# A minibinder against an ArsR/SmtB family transcription factor

The target was an ArsR/SmtB family transcription factor from Actinomycetaceae, possibly a single domain of the protein. Its site combined a helical surface, including Val36, Ser37, Gln47, Pro48, Gln52, Lys55 and Arg58, with strands and a loop carrying Arg67, Gln70 and Val72.

Target sequence: MTSPDVHREVAEFFKALGNESRLRLVQALIDSDRTVSELVEITGMSQPLVSQHLKVLRQIHLIASTRTGQTVTYSLDDHHVAHVVGDAFTHITDALADPRHSHDTQETS

Starting design: SPASGWSEDEVDGLFSEMFQLLQKPGRSDADNRRLLAVRARLQEARRAGAFFQDDQQDFDALSAELRAAIRREQAQ

The 76-residue binder met this site with its first and third helices and the loop residue Phe52. All structures and binding outcomes here were computed, and none was measured experimentally. Each mutant was made from, and compared with, the working design, the best one up to that point.

## 1. F19E/Q20I/D55N

Predicted binding was much weaker for F19E/Q20I/D55N, which could not be placed reliably on the target. In helix 1, the binder's Phe19 had covered target Pro48, Leu49 and Gln52, while its Gln20 and Asp55 were peripheral. A carboxylate probably suited that largely nonpolar patch poorly, though the three effects could not be separated.

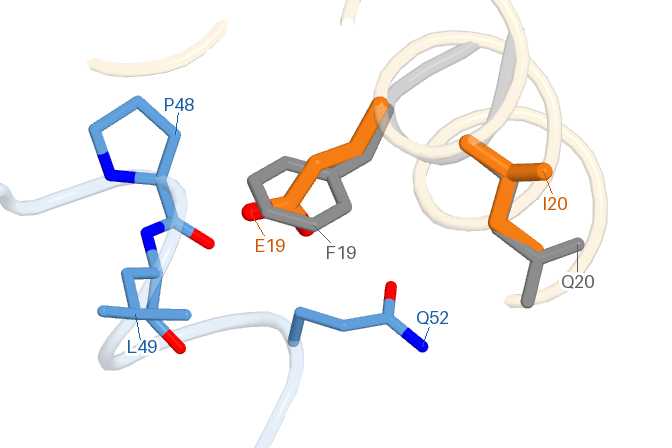
F19E and Q20I laid onto the earlier pose near target Pro48, Leu49 and Gln52, with old side chains gray, new ones orange and target residues blue. Here and below, any dashes link polar atoms that lie close in one sampled model; the text follows the consensus of the predictions, so the two can differ.

## 2. A61Q

A61Q left the modelled interaction essentially unchanged. Glutamine rested against target Pro48 as alanine had, so this helix 3 position apparently had room for a longer side chain. The mutation was not kept.

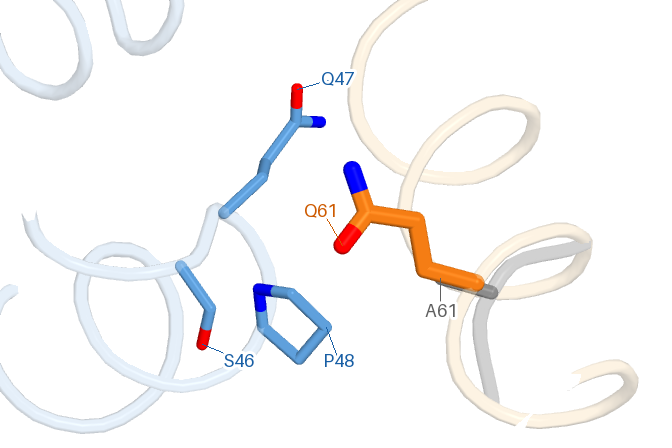
A61Q with target Ser46, Gln47 and Pro48.

## 3. Q20E

With Q20E, predicted binding stayed about level. Both side chains only grazed target Gln52, presumably leaving the new charge little to act on. The starting sequence remained the working design.

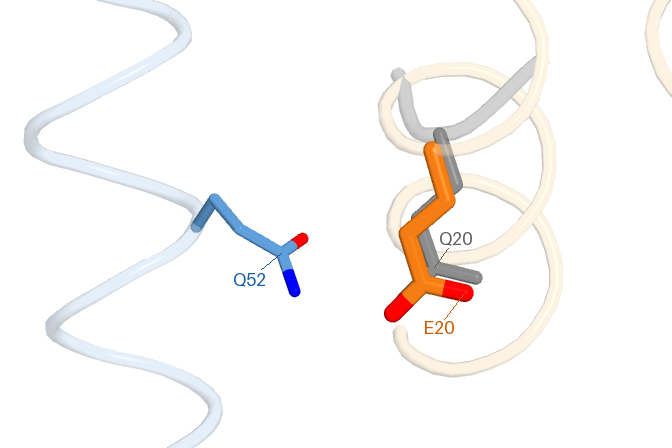
Q20E beside target Gln52.

## 4. D58G

D58G weakened the modelled interaction and left the binder's placement uncertain. From helix 3, Asp58 had hydrogen-bonded to target Gln47 and Ser51. Glycine offered no side chain to replace those contacts and may also have loosened the helix.

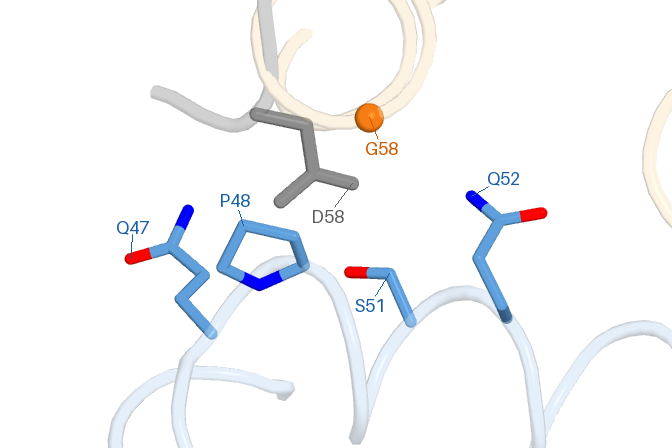
D58G with target Gln47, Pro48, Ser51 and Gln52.

## 5. D55W

D55W made predicted binding far weaker, with no dependable complex. The binder's Asp55, in helix 3, had only brushed target Lys55, too little contact to explain the loss. The indole may have been too bulky, or a negative charge near the lysine may have mattered.

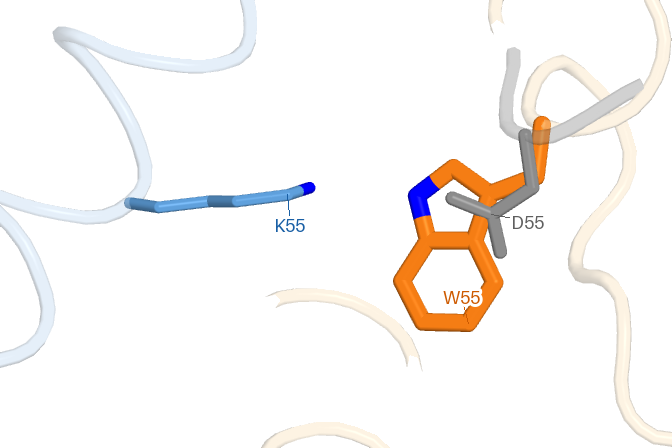
D55W laid onto the earlier pose beside target Lys55.

## 6. D12K/F52T/D58E

The modelled interaction became much weaker with D12K/F52T/D58E, and no clear arrangement emerged. The binder's Asp12 had formed salt bridges with target Lys55 and Arg58, which a lysine would be expected to repel. Threonine replaced a ring that had lain against target Arg67, Gln70 and Val72, and glutamate lengthened a hydrogen-bonding side chain. Any of these could have contributed.

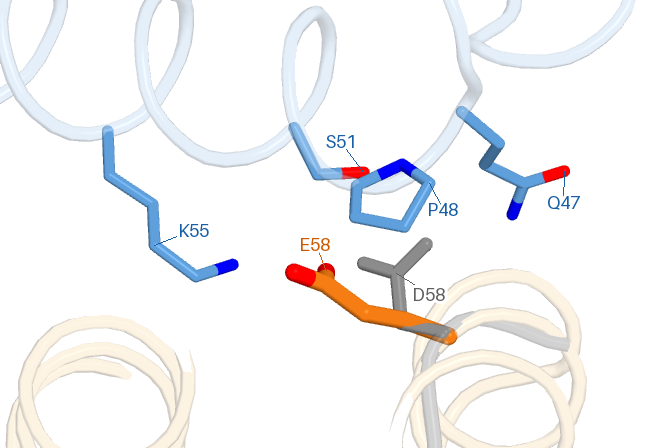
D58E laid onto the earlier pose near target Gln47, Pro48, Ser51 and Lys55.

## 7. S16A/F19K/A61S

S16A/F19K/A61S gave far weaker predicted binding and an unresolved binding mode. Alanine could not make the hydrogen bond from binder Ser16 to target Gln52, lysine put a charge in place of the Phe19 ring, and serine added polarity beside target Pro48. The blame could not be assigned to one mutation.

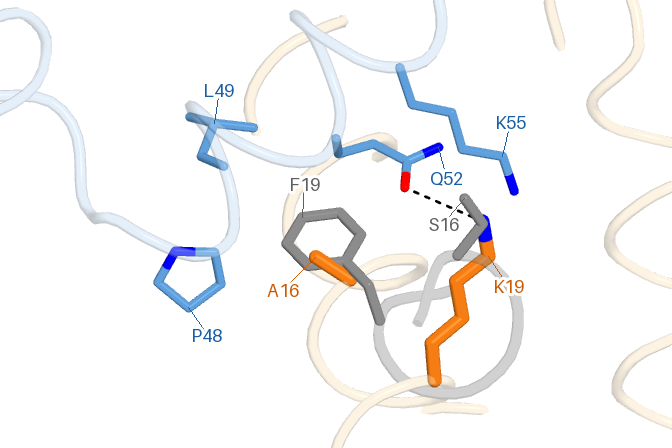
F19K and S16A with target Pro48, Leu49, Gln52 and Lys55.

## 8. D12E

D12E sharply weakened the modelled interaction, and the binder found no convincing position. The charge was unchanged, with just one methylene added. The salt bridges to target Lys55 and Arg58 therefore seemed to depend on the shorter reach of aspartate.

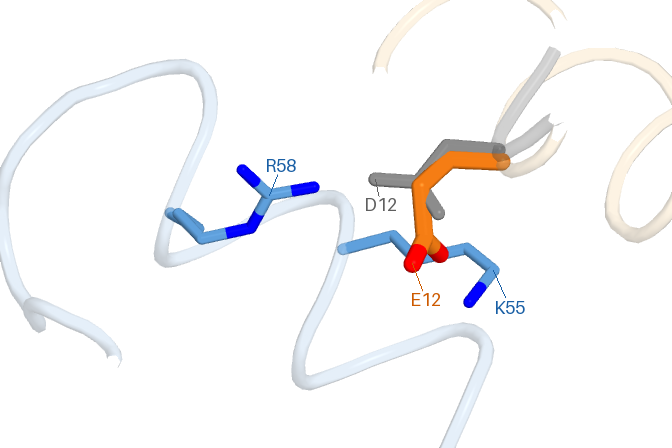
D12E laid onto the earlier pose near target Lys55 and Arg58.

## 9. D54G/D55E

Predicted binding was much weaker for D54G/D55E, whose placement was doubtful. Glycine removed the binder side chain that had leaned on target Val36, while glutamate extended its neighbour near target Lys55. Either change might have unsettled the start of helix 3.

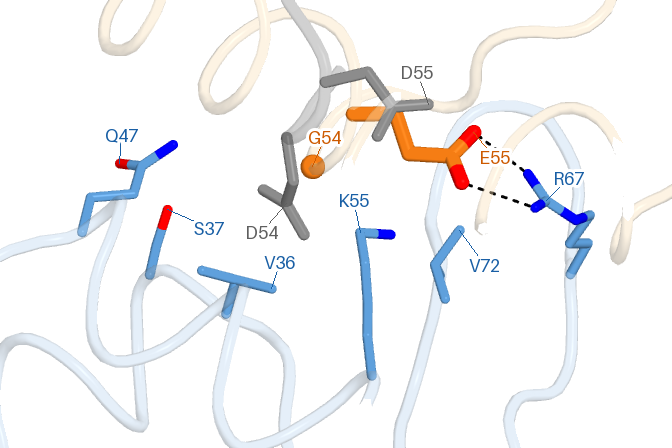
D54G and D55E with target Val36, Ser37, Gln47, Lys55, Arg67 and Val72.

## 10. Q53Y/D58S

Q53Y/D58S left the modelled interaction far weaker, without a trustworthy complex. The binder's Gln53 had made a backbone hydrogen bond with target Gln70, which tyrosine could in principle preserve. Its ring may have crowded that loop, or serine may have been too small to stand in for Asp58.

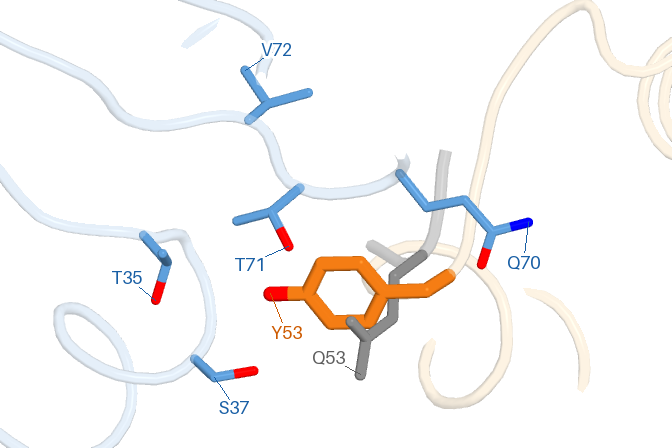
Q53Y laid onto the earlier pose near target Thr35, Ser37, Gln70, Thr71 and Val72.

## 11. D55P

With D55P, predicted binding was much weaker and the binder's position ill defined. The faint contact with target Lys55 again explained little. Proline could have distorted helix 3 and, like tryptophan, removed the negative charge.

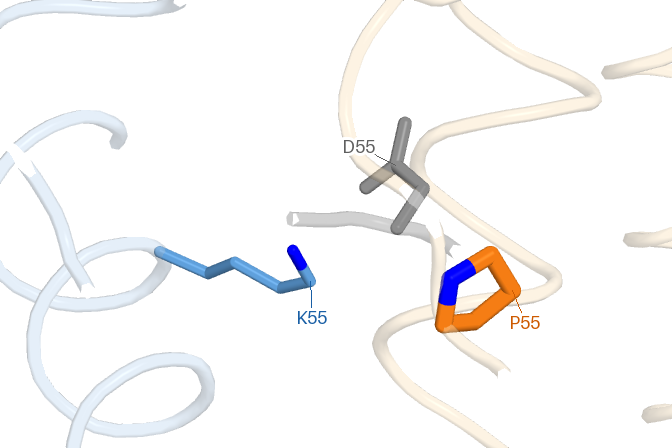
D55P laid onto the earlier pose beside target Lys55.

## 12. E8D/F19W

E8D/F19W made the modelled interaction weaker and the docking uncertain. In helix 1, Glu8 had formed salt bridges with target Arg58 and Arg67. Aspartate may have fallen short of them, or tryptophan may have been too large for the patch around target Pro48.

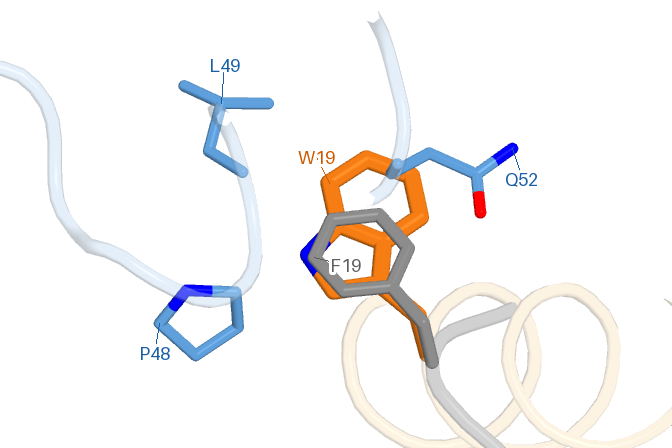
F19W with target Pro48, Leu49 and Gln52.

## 13. Q53E/Q57K

Predicted binding was stronger for Q53E/Q57K. The binder's Glu53 kept the backbone bond to target Gln70 and also nestled against that residue. Lys57 still lay along target Gln47 but hydrogen-bonded to target Ser37 instead, plausibly helped by its longer reach. Binder Phe15 lost its contact with target Lys55. Neither mutation was tested alone, and both entered the working design.

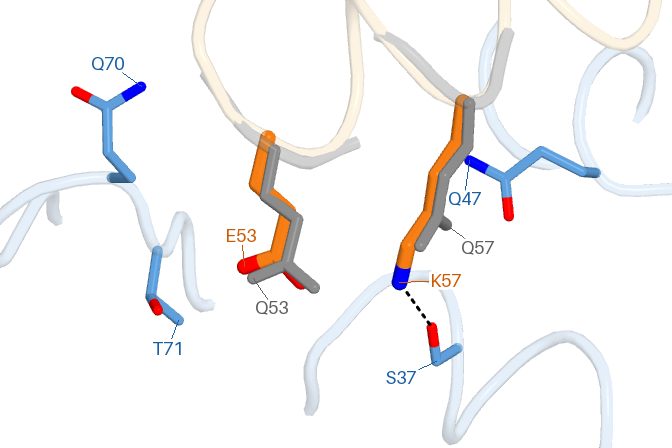
Q57K and Q53E with target Ser37, Gln47, Gln70 and Thr71.

## 14. E53Q/D54S

E53Q/D54S greatly weakened the modelled interaction, leaving no reliable placement. The binder's Glu53 had lain against target Gln70, and its Asp54 against target Val36. Since the starting design had accommodated Gln53, suspicion fell more on Ser54, although the pair removed two negative charges together.

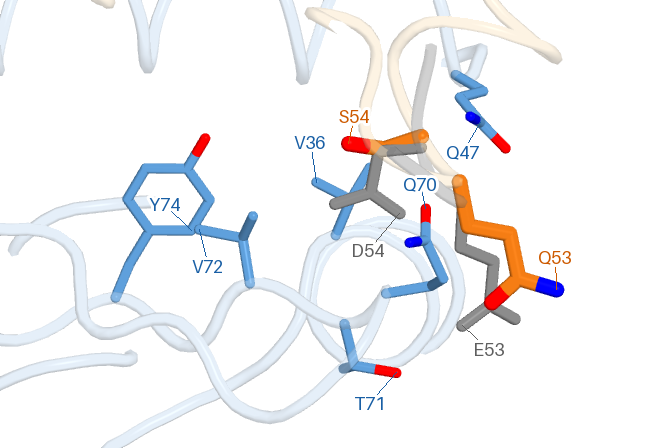
D54S and E53Q with target Val36, Gln47, Gln70, Thr71, Val72 and Tyr74.

## 15. Q20E/F52Y/A61Q

The modelled interaction grew stronger with Q20E/F52Y/A61Q. The binder's Tyr52 preserved the ring contacts with target Arg67, Gln70 and Val72 and added a hydrogen bond to Arg67. Its Gln61 reached target Gln47 as well as Pro48, while Glu20 stayed marginal. Q20E and A61Q had each been neutral in the starting design, which pointed to tyrosine without isolating it. All three were carried forward.

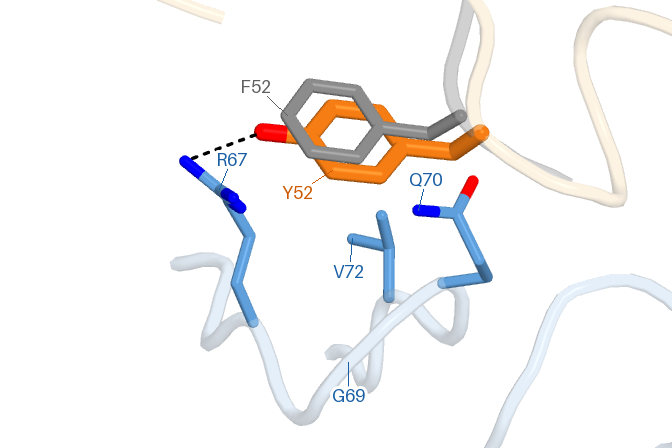
F52Y with target Arg67, Gly69, Gln70 and Val72.

## 16. D58T

D58T strengthened predicted binding. Threonine gave up the hydrogen bonds to target Gln47 and Ser51 and sat against target Pro48. Elsewhere, binder Asp54 gained hydrogen bonds to target Ser37 and the Val36 backbone, and binder Asp12 gained salt bridging to target Lys55. The methyl group, absent from glycine and serine, may have helped the helix seat better. Thr58 joined the working design.

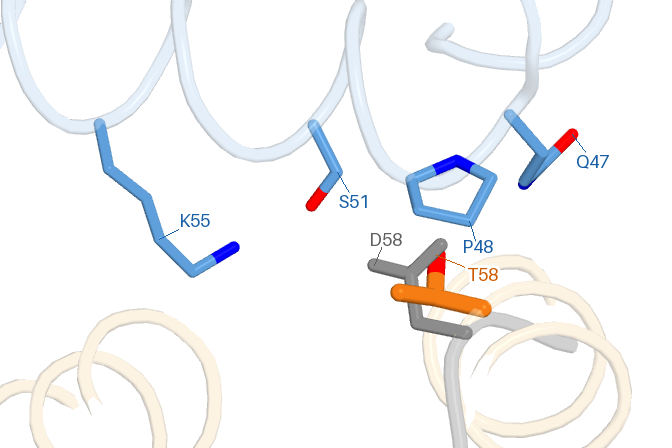
D58T with target Gln47, Pro48, Ser51 and Lys55.

## 17. E8Q/R46S

E8Q/R46S made no appreciable difference to the modelled interaction and was not adopted. The binder's Gln8 stayed against target Arg67 without the salt bridge, suggesting that the charge was dispensable by this stage. Position 46, in binder helix 2, had no persistent target contact with either side chain.

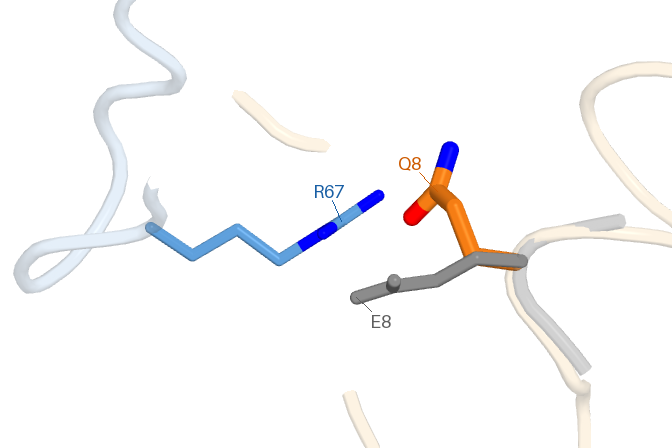
E8Q beside target Arg67.

## What the target wanted from a binder

The best design was mutant 16, carrying Q20E/F52Y/Q53E/Q57K/D58T/A61Q. Its predicted binding was far stronger than that of the starting design, and its interface was modelled with confidence.

Final design: SPASGWSEDEVDGLFSEMFELLQKPGRSDADNRRLLAVRARLQEARRAGAFYEDDQKTFDQLSAELRAAIRREQAQ

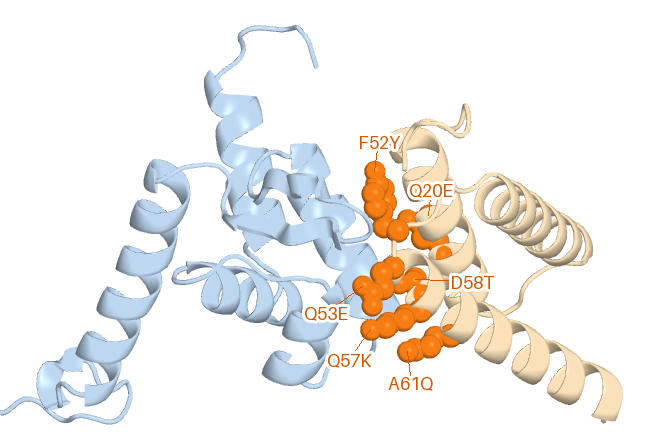
The final complex, with the target pale blue, the binder pale orange and side chains that differ from the start as orange spheres.

In helix 1, the predictions favored acids facing the target's basic residues, specifically aspartate at position 12 against Lys55 and Arg58. Binder Asp9 also paired with target Arg58, and Glu8 with Arg67. Ser16 supplied a hydrogen bond to target Gln52. Around target Pro48, the favored arrangement was close packing by binder Phe19, Thr58, Gln61 and Leu62.

An aromatic ring at binder position 52 covered target Arg67, Gln70 and Val72, although the tyrosine's hydrogen bond was not seen in the final model. In helix 3, Glu53 held target Gln70, while Asp54 and Lys57 provided polar groups for target Ser37 and further contacts with Gln47. Binder positions 8, 20, 46 and 61 tolerated some variation.

The predictions disfavored lengthening the binder's Asp12, placing glycine at 58, and introducing tryptophan or proline at 55, despite that position's scant contact. Replacing Phe19 or Asp54 also accompanied weaker predicted binding, but those changes were only tested alongside others.